Minibinder variants against archaeal ribosomal protein uL29

The starting design is a 79-residue minibinder whose two helices, joined by a loop, lie against the helices of uL29, a protein of the archaeal large ribosomal subunit. None of these binders was made or tested, and all structures and binding effects are predictions.

Target sequence: MAQLKSEQIRKMSKEERNEQLKQLHETLLRQRASVAMGGAPSNPGLIKSVRQQIARILTINRMEDIKK

Starting design: SRKLRRLQRLTLRLAQRSIDQDEREVERSARRDARRAGDGESDAILDRDARRFQRLLRESEARVKAQVAKLAPAIAASD

Predicted structure:
């Protein structure tokens, strides 16, 4: 699962990766604020996937910047 | 209520700042790892960084929750 998502992220353009990152950030922000206010966590599997995707996109972007 | 909206705005600010801080840490770590690793180690770096940042993001979530729990009584008492 995780490696399949990594390969898909590498195939995306930088613009596509950054748009996906924006959507993931919005999801993470809403979840973190809700939990902090005492709300129930949303789907735990979804939030784990969101964290993993954010981490992979940021790392892939950085590796591409260094390889230029 | 006005107090609840103030707490909500503060909570969003803390959550956003926490996410920004986590991203800076991700980027510093990836830069260090990329300088040390050759091209053949890219997948291993991605897996390690993803696991590390999953832990970091979970820990930051707990920290923000604790920060808000400390602030909520103070905001409720401010009137």
């Amino acid at each position: 699962m995780a490696q399949l998502k990594s390969e898909q992220i590498r195939k995306m353009s930088k613009e596509e990766r950054n748009e996906q990152l924006k959507q993931l950030h919005e999801t993470l922000l809403r979840q973190r604020a809700s939990v902090a206010m005492g709300g129930a966590p949303s789907n735990p599997g979804l939030i784990k996937s969101v964290r993993q995707q954010i981490a992979r996109i940021l790392t892939i972007n950085r590796m591409e910047d260094i390889k230029k | 209520s006005r107090k609840l909206r103030r707490l909500q705005r503060l909570t969003l600010r803390l959550a956003q700042r926490s996410i920004d801080q986590d991203e800076r840490e991700v980027e510093r770590s990836a830069r260090r790892d990329a300088r040390r690793a050759g091209d053949g180690e890219s997948d291993a770096i991605l897996d390690r960084d993803a696991r590390r940042f999953q832990r970091l993001l979970r820990e930051s979530e707990a920290r923000v929750k604790a920060q808000v729990a400390k602030l909520a009584p103070a905001i409720a008492a401010s009137d």

On the binder's first helix, L7, T11, L12, A15 and I19 cover a patch formed by target L28, L29, R32, A33 and M37, while E27 pairs with target R62. The second helix runs back alongside, setting I45 and L46 against target M63, F53 against target A55, and Q54, L57 and E61 around target R51. Each mutant is made from, and compared with, the best design so far, called the baseline.

With E27D/E61Y applied, predicted binding is greatly reduced. In the baseline, binder E27 forms a salt bridge with target R62, and binder E61 forms another with target R51 while hydrogen bonding to target Q31. Aspartate shortens the reach of one acid and tyrosine removes the other, which could disturb both pairings. The mutant cannot be placed reliably on the target, however, so its contacts are unknown.

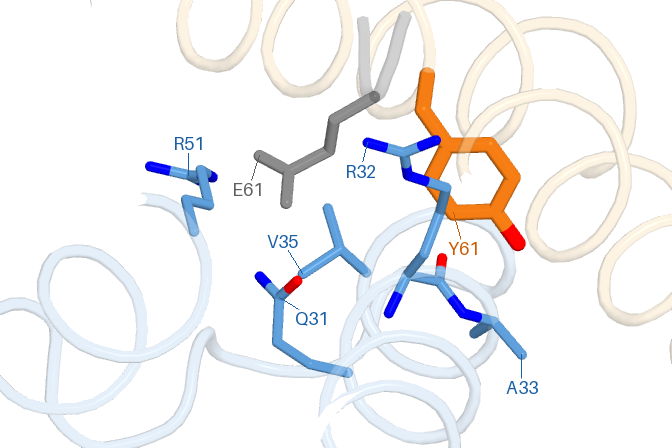
E61Y laid onto the starting pose, with the old side chain in gray, the new one in orange, and target Q31, R32, A33, V35 and R51 in blue. The close-ups each come from a single predicted structure, whose polar contacts are dashed; the discussion ignores those that don't recur across predictions.

The binder is changed by A15I/Q54N, and the computed outcome is a steep decline. Binder A15 originally sits against target R32, and binder Q54 against target K48 and R51. A branched isoleucine may not fit where alanine did, but there is no dependable model of this complex to show it.

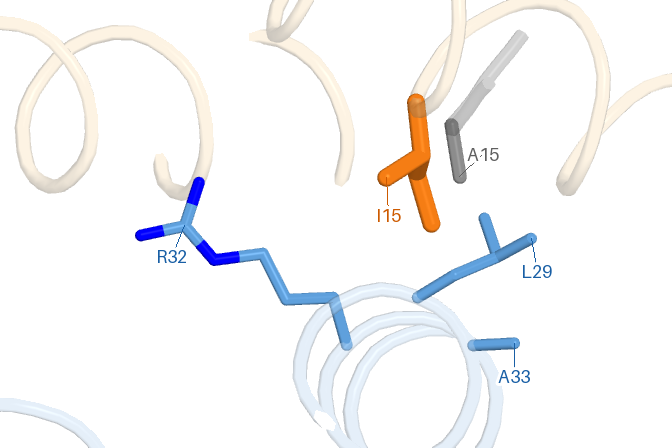
A15I beside target L29, R32 and A33.

With R31G/L46I, the binder is predicted to grip the target better. Binder R31 held a positive charge close to target R62, and glycine removes that likely repulsion while giving up most of the contact with target R62 and I66. At binder position 46, isoleucine stays on target I60 and M63 and trades T59 for S6 and R56. Binder D47 also gains a hydrogen bond to target S6. Either charge relief or repacking could be responsible, and both mutations enter the baseline.

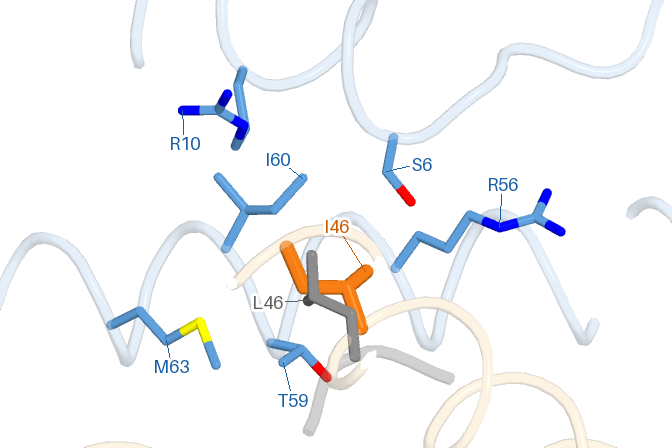
L46I among target S6, R10, R56, T59, I60 and M63.

Following L4W/D47H, the binder is expected to bind more weakly. Tryptophan rests on target M37, which leucine only grazed, but histidine gives up the aspartate's hydrogen bond to target S6 and salt bridge to target R56. The pairing of binder D22 with target R32 also disappears. The added packing seems not to repay these losses.

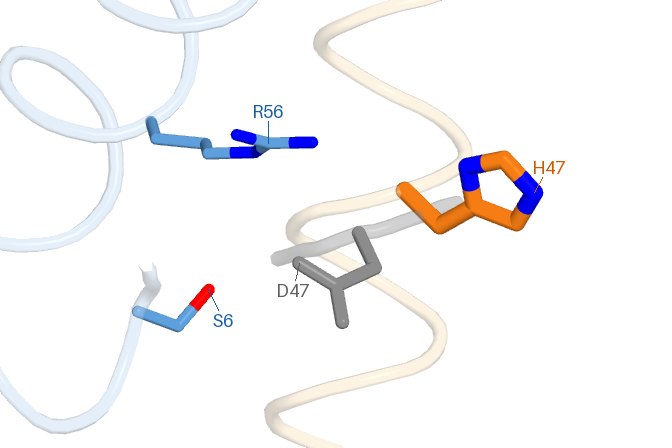
D47H near target S6 and R56.

Relative to the baseline, D49N/I75D makes the modelled interaction stronger. Binder D49 hardly reached target T59, whereas asparagine, which can donate as well as accept, hydrogen bonds to it. Binder position 75 has no lasting target contact in either form. Elsewhere, binder S42 gains a hydrogen bond to target R10, while binder D22 and D47 lose their bonds to target R32 and S6. The asparagine offers the more visible explanation, though its effect is not isolated. Both mutations are carried forward.

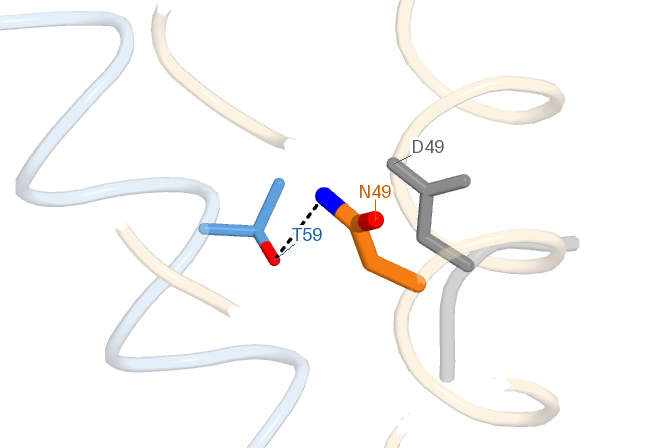
D49N beside target T59.

As for Q54M/L57F, the binder ends up binding far worse in the prediction. Binder Q54 hydrogen bonded to target R51 and the backbone of target K48, and methionine offers only packing there. Phenylalanine keeps the leucine's contacts and also leans on target R32, which loses its hydrogen bond to binder S60. Greasy bulk may be a poor exchange for polar contacts among these basic residues.

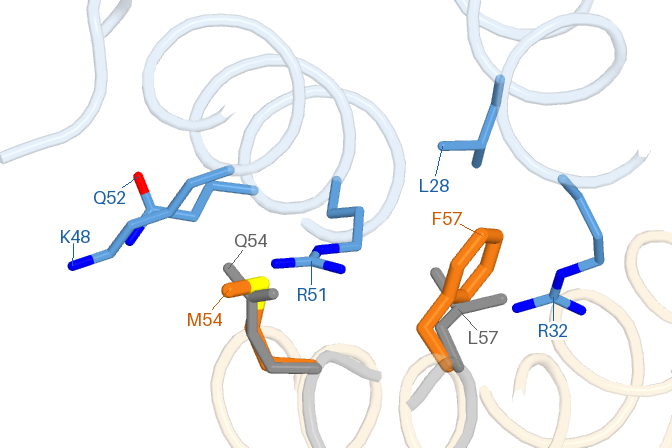
Q54M and L57F with target L28, R32, K48, R51 and Q52.

With T11F/G38D applied, computed binding is sharply reduced. Binder T11 fitted against target A33 and M37, but phenylalanine keeps only M37. Binder L7 also leaves target M37 and binder K65 leaves target A36, as though the ring were propping this end of the interface open. In the binder's loop, G38 only brushed target K67, and aspartate finds no stable partner.

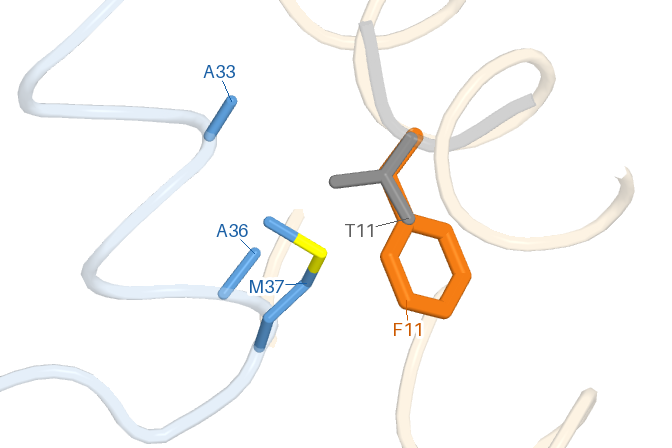
T11F beside target A33, A36 and M37.

The mutations I45F/Q54D bring a decline in predicted binding. Phenylalanine lies on target M63 as isoleucine did. Aspartate replaces the glutamine's hydrogen bonds with a salt bridge to target R51, and binder E23 loses its hydrogen bond to target H25. The shorter acid may give up more than its charge earns, although the ring at binder position 45 could share the blame.

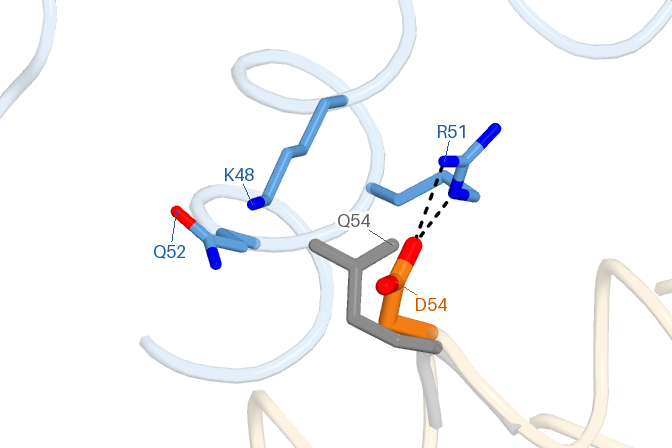
Q54D near target K48, R51 and Q52.

With V26I/R48K, the modelled grip on the target is about the same. The extra carbon of isoleucine lets binder position 26 settle on target L58, which valine scarcely met, without evident benefit. Neither arginine nor lysine at binder position 48 keeps in touch with the target. The baseline stays as it is.

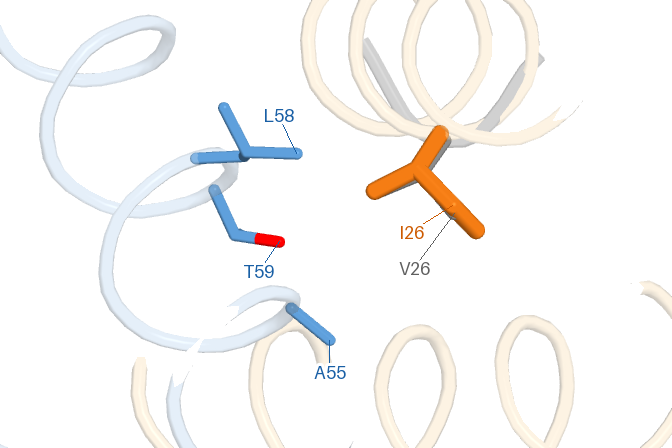
V26I facing target A55, L58 and T59.

Following Q54N/K65I, the binder is predicted to bind about as strongly as before. Asparagine keeps the hydrogen bond to target R51 but not the one to the target K48 backbone. Isoleucine stays on target A36 and adds target V35, which binder E61 releases. Neither mutation is kept. The tolerance of Q54N here points to A15I as the likelier problem in their earlier pairing, though the baseline has since changed.

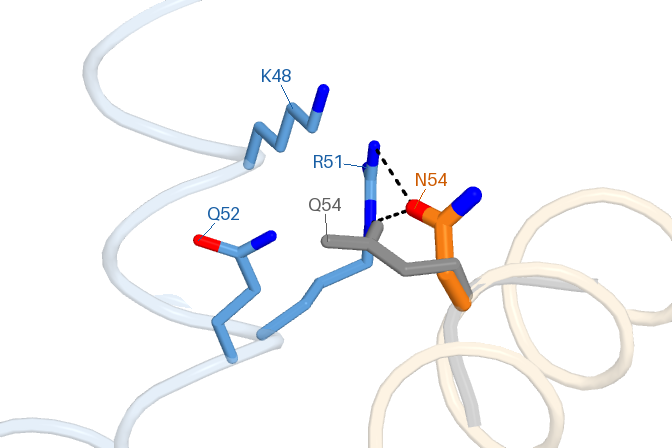
Q54N near target K48, R51 and Q52.

Compared with the baseline, N49Q/A50V strengthens the computed interaction. Binder A50 made only glancing contact with target A55, while valine sits against both Q52 and A55 of the target, plausibly filling a small gap. Glutamine rests on target T59 without the asparagine's hydrogen bond, and binder Q54 loses its hydrogen bond to target R51, so neither bond appears essential. Both mutations join the baseline.

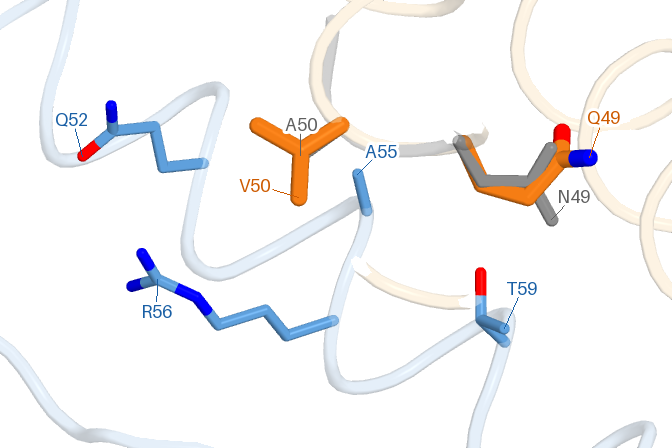
N49Q and A50V with target Q52, A55, R56 and T59.

As for S42Q/R58P, the mutant is expected to bind worse. Glutamine keeps the serine's contact with target M63 but loses its hydrogen bond to target R10. Proline removes a positive charge near target R51 and touches that residue. However, it cannot donate a backbone hydrogen bond and may strain the binder's second helix, so either mutation could be costly.

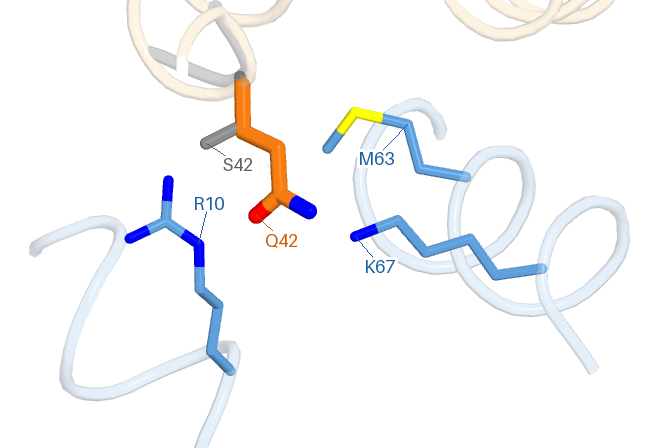
S42Q near target R10, M63 and K67.

With D20Q/D43Q applied, predicted binding is roughly maintained. Binder position 20 goes from a marginal contact with target H25 to none that persists. Binder position 43 exchanges a salt bridge with target R10 for hydrogen bonds to target S6 and R10, suggesting that a neutral polar partner can serve there. The baseline is unchanged.

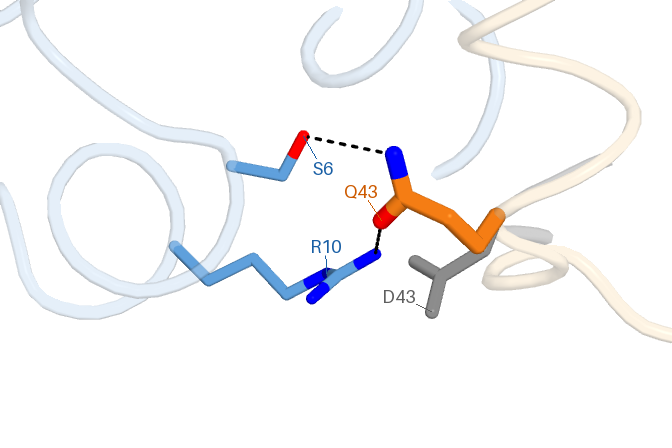
D43Q beside target S6 and R10.

The binder takes G31K/R35F, and the modelled outcome is a decline. Lysine reaches target I66 but restores a positive charge at the position where arginine once sat close to target R62. Phenylalanine removes a similar charge conflict at binder position 35, yet largely loses the arginine's contact with target I66. The result fits a preference against positive charge at binder position 31 without proving it.

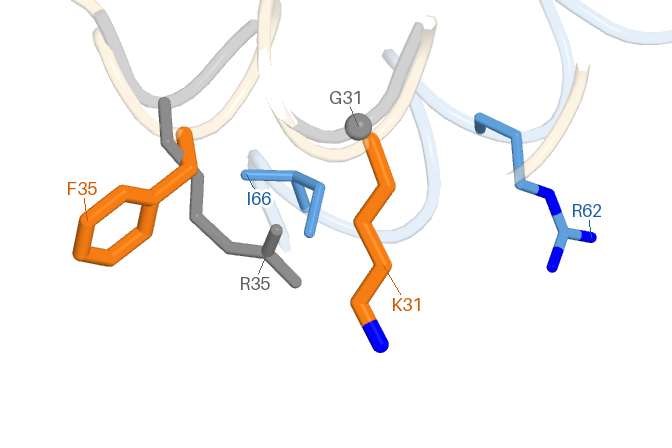
G31K and R35F with target R62 and I66.

With F53R/R58P, the binder is predicted to grip the target far worse. Binder F53 spread across target R51, I54 and A55. Arginine keeps A55 and makes a backbone hydrogen bond with R51, but leaves I54 and brings positive charge to a basic part of the target. Binder V50 also comes off target A55, and the proline makes no lasting contact. Since R58P accompanied a smaller decline earlier, losing the ring probably adds to the damage.

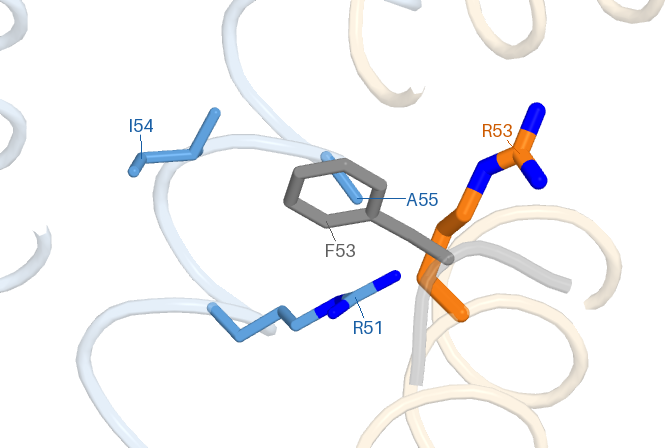
F53R against target R51, I54 and A55.

Following I19E/D20L, the binder is computed to bind much more weakly. Binder I19 nestled among target H25, L28, L29 and R32. Glutamate forms salt bridges with target R32 and R51 but retains only the packing on L28, and binder L7 and T11 lift off target M37. Leucine at binder position 20 does not engage the target. The new charge pairs apparently cannot replace a well-fitted hydrophobic side chain.

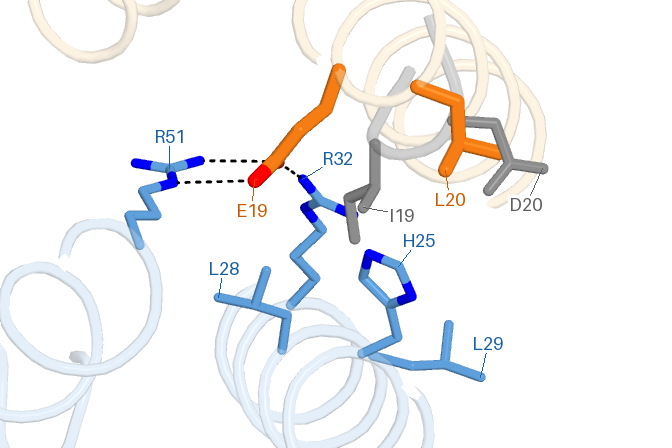
I19E and D20L with target H25, L28, L29, R32 and R51.

Relative to the baseline, S18N/K65E makes the predicted interaction much weaker. Asparagine loses the serine's hydrogen bond to target R32, and binder A15 also parts from that arginine. Glutamate touches target A36 as lysine did, but nearby binder E61 loses its hydrogen bond to target Q31. A disturbed fit around target Q31 and R32 is a plausible cause, and either mutation could contribute.

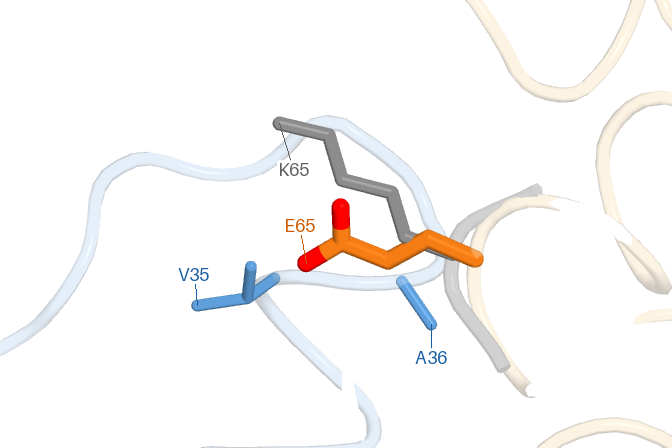
K65E beside target V35 and A36.

The best design overall carries R31G/L46I/D49Q/A50V/I75D relative to the start, and its predicted binding is far better.

Final design: SRKLRRLQRLTLRLAQRSIDQDEREVERSAGRDARRAGDGESDAIIDRQVRRFQRLLRESEARVKAQVAKLAPADAASD

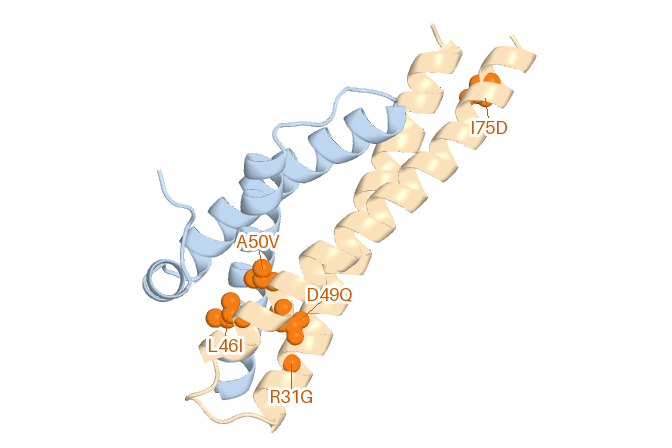
The final complex, with the target in pale blue, the binder in pale orange, and the side chains that differ from the start as orange spheres.

The predictions favor a close fit along both binder helices. On the first, they favor compact residues at positions 11 and 15 and a branched hydrophobic one at 19, covering the target from H25 to M37. In the best design, binder S18 and S60 hydrogen bond to target R32, and binder E61 to target Q31. A salt bridge from binder D22 to target R32 appears dispensable.

On the second helix, the favored set is I46 against target I60 and M63, V50 against target Q52 and A55, F53 across target R51, I54 and A55, and L57 against target L28 and R51. Amides suit binder positions 49 and 54, while target R10 is served by serine at binder position 42 and aspartate or glutamine at 43.

The predictions disfavor mutants with bulk at binder positions 11, 15 or 57, charge in place of I19 or F53, a positive residue at 31, or proline within the second helix. Because the mutations came in pairs, each of these preferences is an inference, but together they favor snug packing with well-placed polar neighbors over simply adding large rings or salt bridges.